Researcher: The target is the putative mRNA interferase YoeB from Pseudomonadota: MRILKLTTNAKQELANWKQTNIKRYNKIKRMLEQICMTPKIGIGKPEALKYEWTGYWSRRIDRENRLVYRFDDNYIYLVQAKGHYPNPPDKSVM

The starting nanobody, numbered sequentially, is: QVQLVESGGGLVQAEGSLRLSCLVSGDDFDIYTLGWYRQAPGKQREFVARIFLAGRTEYADSVRGRFTISKDNSKKTLYLQMGSLQPEDTAVYYCRLATFGDYWGQGTQVTVSS

The predicted pose of the binder on its target:
Amino acid sequence: MRILKLTTNAKQELANWKQTNIKRYNKIKRMLEQICMTPKIGIGKPEALKYEWTGYWSRRIDRENRLVYRFDDNYIYLVQAKGHYPNPPDKSVM
Amino acid sequence: QVQLVESGGGLVQAEGSLRLSCLVSGDDFDIYTLGWYRQAPGKQREFVARIFLAGRTEYADSVRGRFTISKDNSKKTLYLQMGSLQPEDTAVYYCRLATFGDYWGQGTQVTVSS
């Protein structure tokens, strides 16, 4: 299994889920664990993103919220755990 | 900064049991992959067990069925329950927190006498 790595943004969004919606937080943890096993296959309608998000993938948490991540052979890099994907991350910081 | 402190090691007779603990300080505990590794004298450090953020576990073949990894998010503590201990389990046991950087404890000695 790949190891999960979090951006500061993703970590803050997960902390917010834990504080405001524990049931959804626990679902998200199960989804992330599946992503670490099979990043392209599983629950939440895995989708390779395009345009500014090329190289990233998404999973649907619910109608309004997505997990957004990229991966290599060793790691899952989670960059978003709440909302839709309004803007890509700044590549110069990544 | 994250710190890990192992405890619960000691001397135990073969077929005995021990419970190791690893207290994690300095950050939120439940979003990380946590694990136990061990190093016997003259050998390389080897994987023992790990637990993922939603509770899935993995074990080395040599310990499957004898050891149980668990965690308590409220106490920020990782556990290893070791049963049916054999002399070959003698080692220093380390806890690991996997993140961008790897964090390791200082280790706790487990010695199993025949």

Modeller: All structures and binding outcomes here are computed predictions, not assay measurements.

Researcher: If you tried F52L in the binder's CDR2, what would you anticipate for binding?

Modeller: A predicted decline. F52 rests against target M1 and E33, while the leucine version has no reliable pose, leaving the cause unclear. The starting design remains the reference.

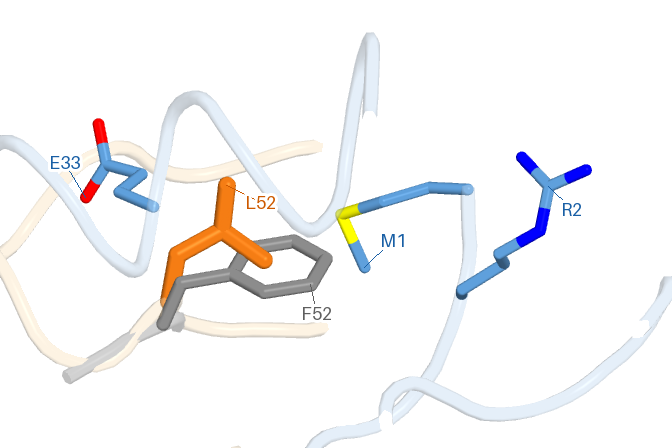
F52L near target M1, R2 and E33, with the old side chain gray, the new one orange and target residues blue. The close-ups each come from a single predicted structure, whose polar contacts are dashed; the description keeps to bonds found in a majority of the models.

Researcher: Is E58D, also in CDR2, a help, a hindrance or neither?

Modeller: Neither, by prediction. E58 only grazes target M1, and the shorter aspartate makes no steady contact, so little seems at stake. E58 stays.

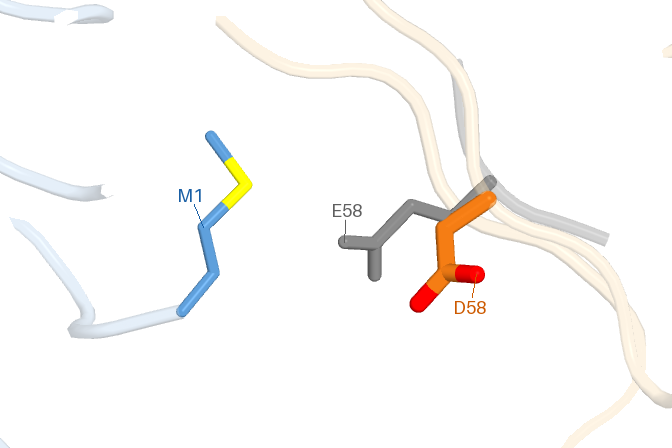
E58D beside target M1.

Researcher: Is the effect of F100D, in CDR3, positive, negative or null?

Modeller: Strongly positive for predicted affinity. Phenylalanine lies against target K5. Aspartate instead pairs backbones with target L4, hydrogen-bonds to L6's backbone, and packs against L6 and K11. It also forms a salt bridge with K11, while binder D27 loses its own. A short acid appears to suit this exposed strand and its neighbouring lysines. This becomes the reference.

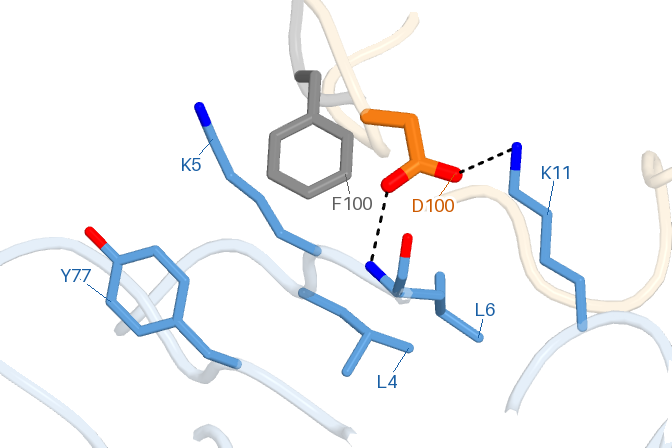
F100D with target L4, K5, L6 and K11.

Researcher: What would you expect from D30H in CDR1?

Modeller: A steep predicted decline, so D30 stays. It forms a salt bridge with target K18, and both hydrogen-bonds to and leans on Y25. Histidine lacks the negative charge, a plausible cause, though its pose is too uncertain to interpret.

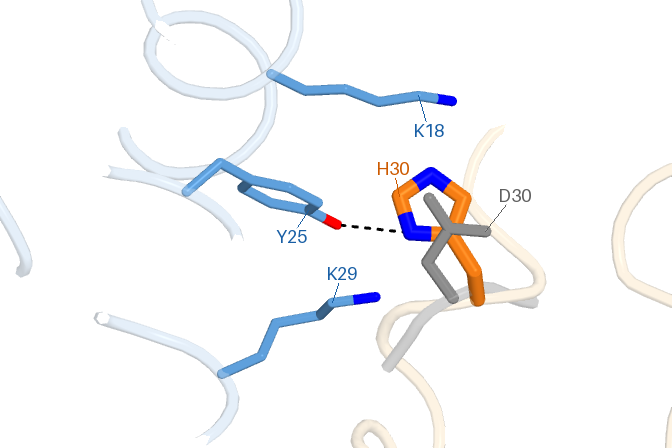
D30H with target K18, Y25 and K29.

Researcher: Your verdict on T99P in CDR3?

Modeller: A predicted hindrance, and it is dropped. Threonine skims target I3, L4 and L6, whereas proline packs against I3, L4, K5 and Y75, and binder I31 gains target Y25. The added contacts don't explain the decline; proline may constrain the backbone next to D100.

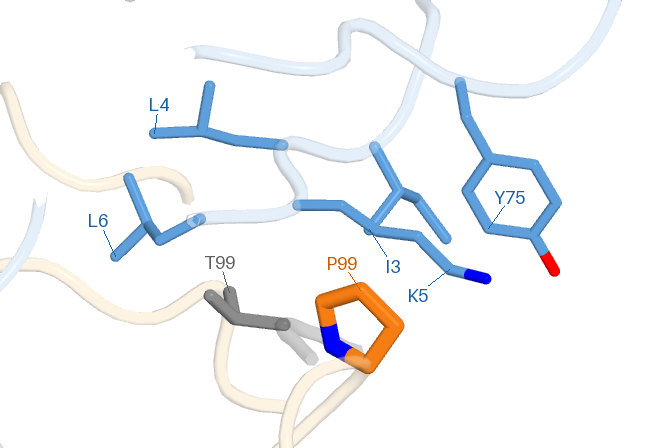
T99P with target I3, L4, K5, L6 and Y75.

Researcher: Which way does F52V move affinity?

Modeller: Downward, in the prediction, so F52 stays. Valine still touches target M1 and E33, and binder R56 gains a salt bridge to E33. However, binder G55 and R56 lose their backbone hydrogen bonds to E33. Perhaps the short, branched side chain seats CDR2 differently.

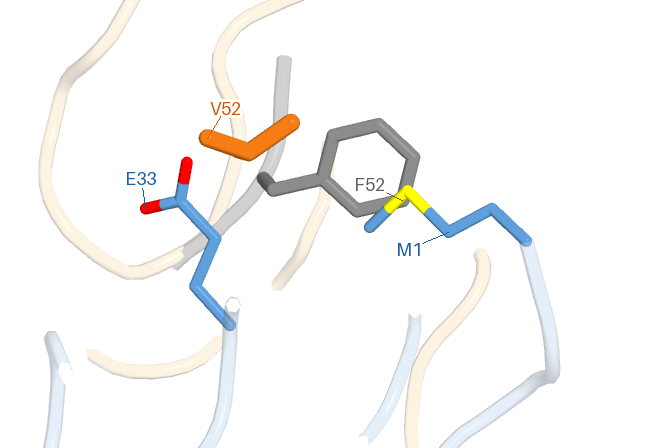
F52V with target M1 and E33.

Researcher: And if you tried F52L on the current reference?

Modeller: A predicted improvement, which is kept. Leucine retains target M1 and E33 and adds M37, its flexible hydrocarbon plausibly fitting the two methionines. Binder D30 trades packing on target Y25 for a backbone hydrogen bond to K29. Only F100D separates this step from the earlier attempt, so leucine's value seems to depend on how CDR3 is anchored.

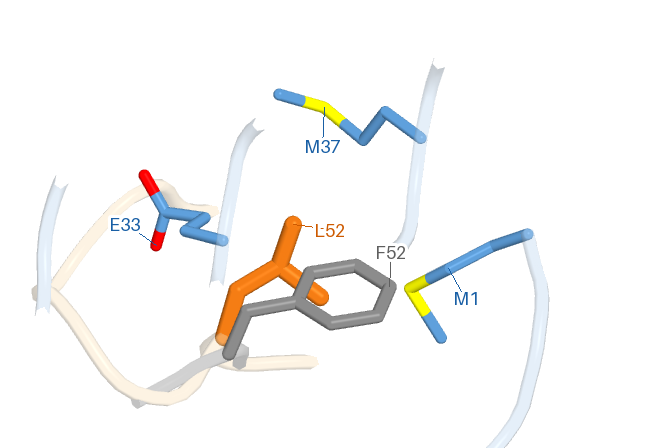
F52L with target M1, E33 and M37.

Researcher: Does D30W help or hinder?

Modeller: It is predicted to hinder badly and is discarded. Aspartate bonds to target K18, Y25 and K29, while tryptophan yields no trustworthy pose. A bulky, neutral ring presumably cannot replace that polar network.

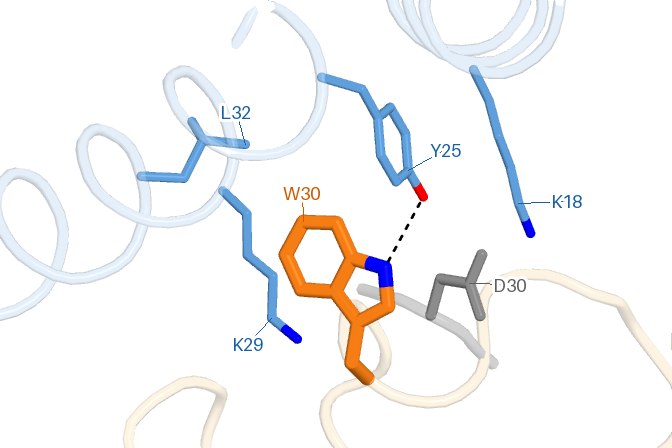
D30W with target K18, Y25, K29 and L32.

Researcher: Is D100E positive, negative or null?

Modeller: Strongly negative, as modelled. Glutamate merely rests on target K5, losing aspartate's bonds to L4, L6 and K11, and binder I31 leaves target L6. A new salt bridge from binder D30 to target K29 doesn't compensate. The charge is unchanged, so length appears to matter. D100 stays.

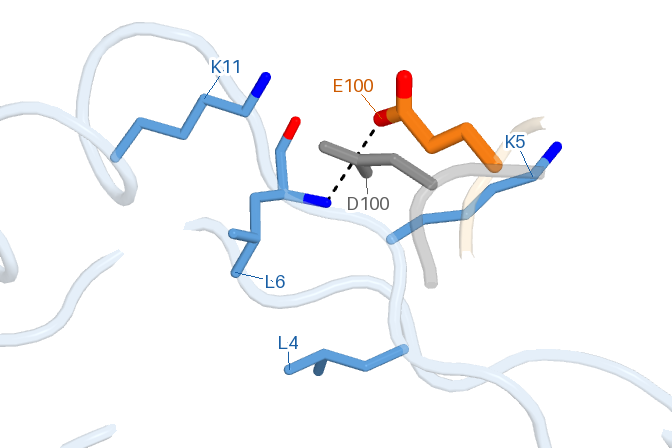
D100E with target L4, K5, L6 and K11.

Researcher: What would you anticipate from D100S?

Modeller: A large predicted decline, so it is dropped. Serine only brushes target I3 through L6, with none of aspartate's hydrogen bonds or its salt bridge. Being small and polar seems insufficient without the charge.

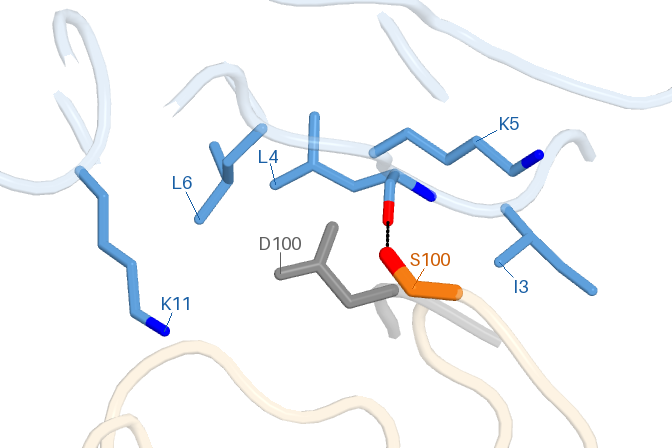
D100S with target I3, L4, K5, L6 and K11.

Researcher: What is your verdict on R56K in CDR2 together with D102S in CDR3?

Modeller: A major predicted hindrance, and neither is kept. Lysine preserves arginine's backbone hydrogen bond to target E33 and its packing on M37. Serine loses D102's contact with target I3, and binder D100 lets go of the target's L4 and L6 backbone. That suggests a disturbed CDR3, but neither mutation can be blamed alone.

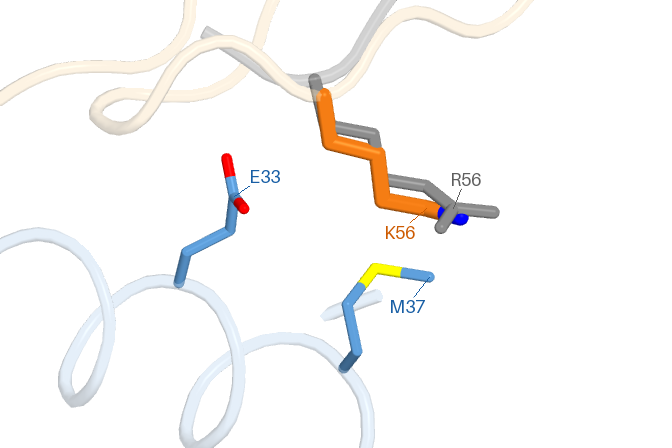
R56K, from the pair with D102S, beside target E33 and M37.

Researcher: How does D30I affect affinity?

Modeller: Very negatively, by prediction, so the reference stands. Isoleucine's side chain can neither pair with target K18 nor hydrogen-bond to Y25 as aspartate's does. That may be the reason, but no dependable pose emerges.

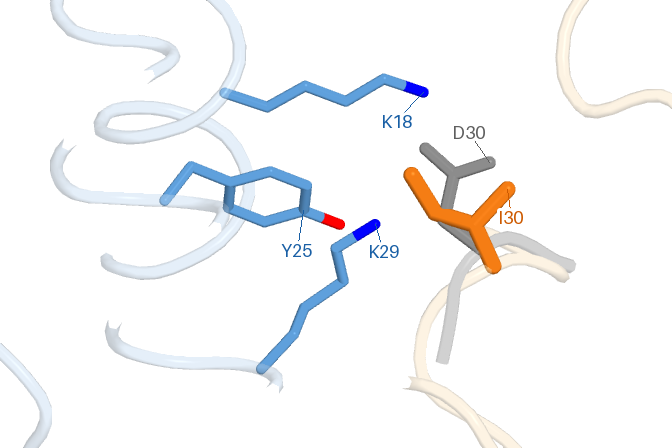
D30I with target K18, Y25 and K29.

Researcher: What would you expect of D30N?

Modeller: A sharp predicted decline, and it is set aside. Asparagine has nearly aspartate's shape, yet hardly meets target K18, Y25 or K29. Binder D100 also loses its bonds to target L4, L6 and K11. The charge at position 30 appears to steady the whole interface.

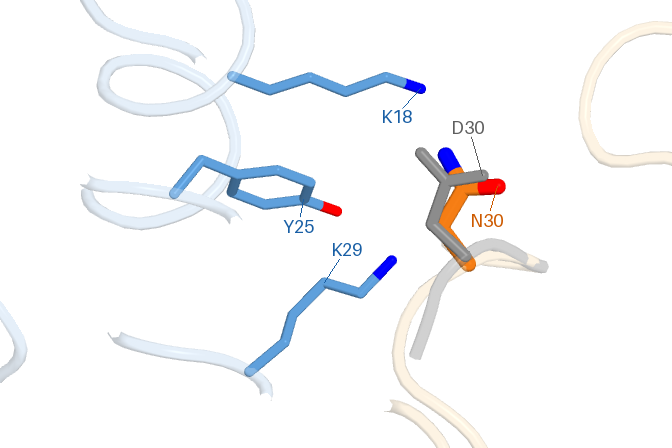
D30N with target K18, Y25 and K29.

Researcher: Are A98L and T99F together, in CDR3, a help or a hindrance?

Modeller: A predicted help, and both enter the reference. Leucine keeps alanine's contact with target I3, and phenylalanine packs against L4 and L6, which threonine only skimmed. Binder I31 shifts from target L6 to K29. Binder D100 switches its salt bridge from target K11 to K5 and loses its hydrogen bond to L6. Better covering of the strand's hydrophobic residues may explain the gain, though neither mutation is isolated.

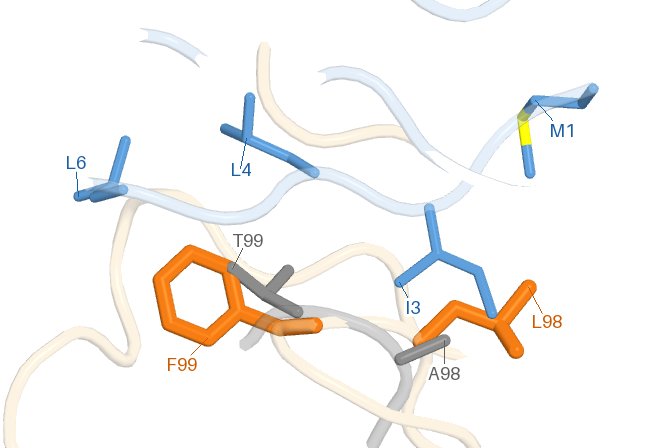
A98L and T99F with target M1, I3, L4 and L6.

Researcher: Is the effect of D100F positive, negative or null?

Modeller: Strongly negative in the model, so aspartate stays. Phenylalanine lies on target K5 and L6 but forfeits the backbone pairing with L4 and the salt bridge to K5. Binder F99 also loses target L4. Packing seems a poor substitute for polar anchoring here.

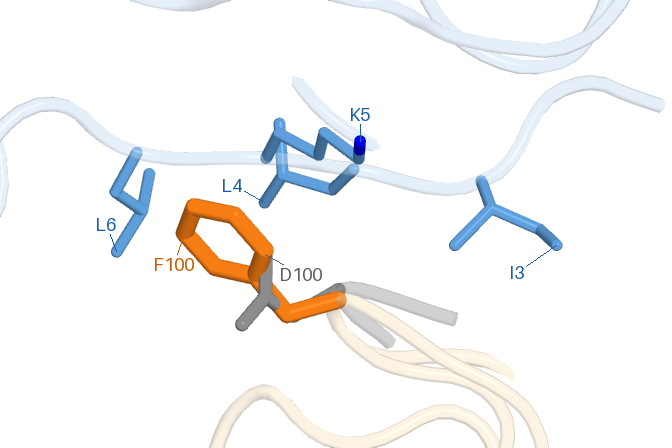
D100F with target I3, L4, K5 and L6.

Researcher: If you tried I31L in CDR1, what would follow?

Modeller: A predicted improvement, and it becomes the reference. Both residues pack against target K29, and the only new contact brings binder framework K71 near that same lysine, normally an unfavorable pairing. The contacts don't explain the gain; leucine's shape may simply fit better.

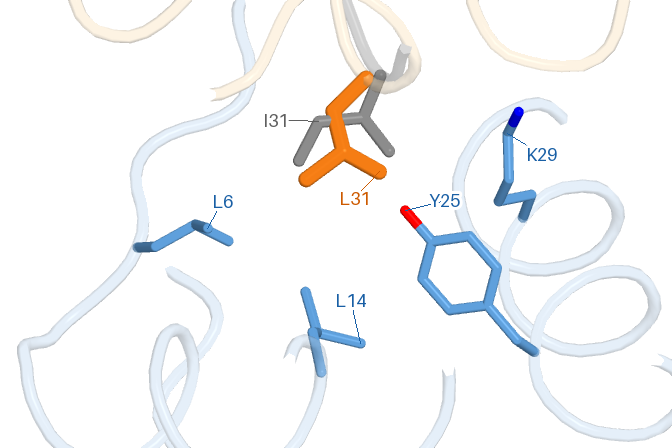
I31L with target L6, L14, Y25 and K29.

Researcher: Your verdict on R56L?

Modeller: Neither help nor hindrance, as predicted, so R56 remains. Leucine keeps the backbone hydrogen bond to target E33 and the packing on M37, suggesting that arginine's charge is dispensable.

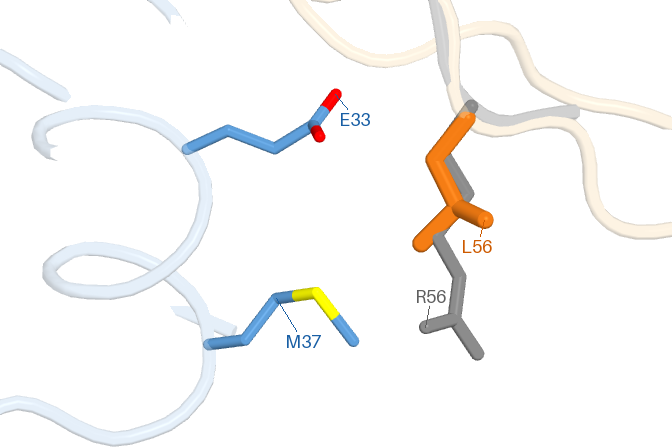
R56L with target E33 and M37.

Researcher: And the effect of G101A in CDR3?

Modeller: Essentially null for predicted affinity, and G101 stays. Glycine grazes target I3 and Y75, alanine only I3. Binder D100 gains a backbone hydrogen bond to target K5, without evident benefit.

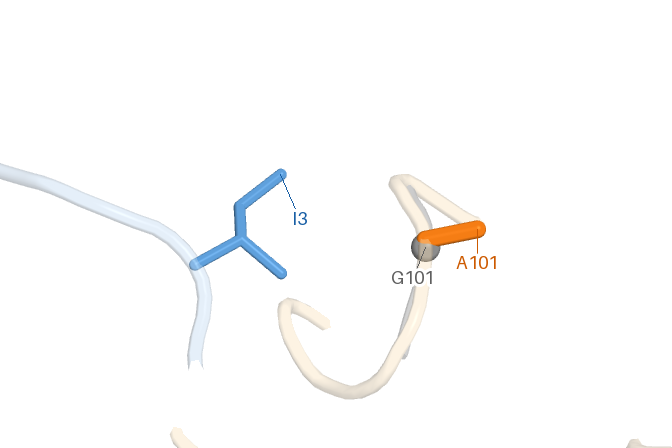
G101A beside target I3.

Researcher: Which design is best overall?

Modeller: The one carrying I31L, F52L, A98L, T99F and F100D. It has a confidently modelled interface and is predicted to bind far better than the start: QVQLVESGGGLVQAEGSLRLSCLVSGDDFDLYTLGWYRQAPGKQREFVARILLAGRTEYADSVRGRFTISKDNSKKTLYLQMGSLQPEDTAVYYCRLLFDGDYWGQGTQVTVSS

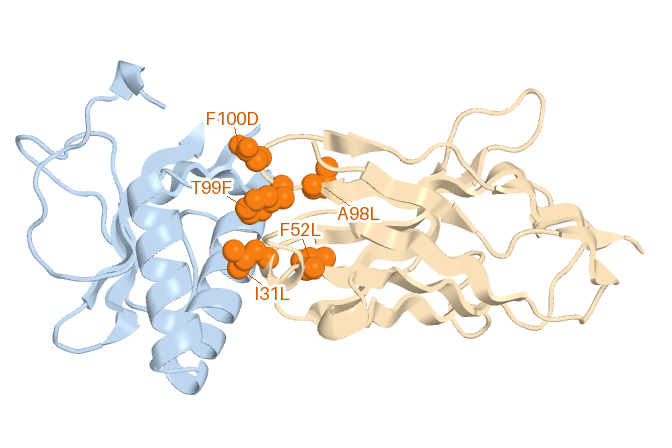
The final complex, with the target pale blue, the binder pale orange and side chains that differ from the start as orange spheres.

Researcher: What does this target want from a binder?

Modeller: The predictions favor two aspartate anchors. Binder D30 engages the target's helical K18, Y25 and K29, while binder D100 pairs with the strand at L4 and bridges to K5. Binder D28 adds a salt bridge to target K11.

Around these, they favor hydrophobic side chains: binder L98 and F99, as a pair, over target I3, L4 and L6; binder L31 against target K29; and, with D100 present, binder L52 against target M1, E33 and M37. Binder L53 also packs on the helix, and positions 54 to 56 hold target E33 through backbone hydrogen bonds.

Binder positions 56, 58 and 101 tolerate the single changes tried. The predictions argue against removing either anchor's charge, lengthening D100 to glutamate, placing proline at 99 or valine at 52, and combining R56K with D102S.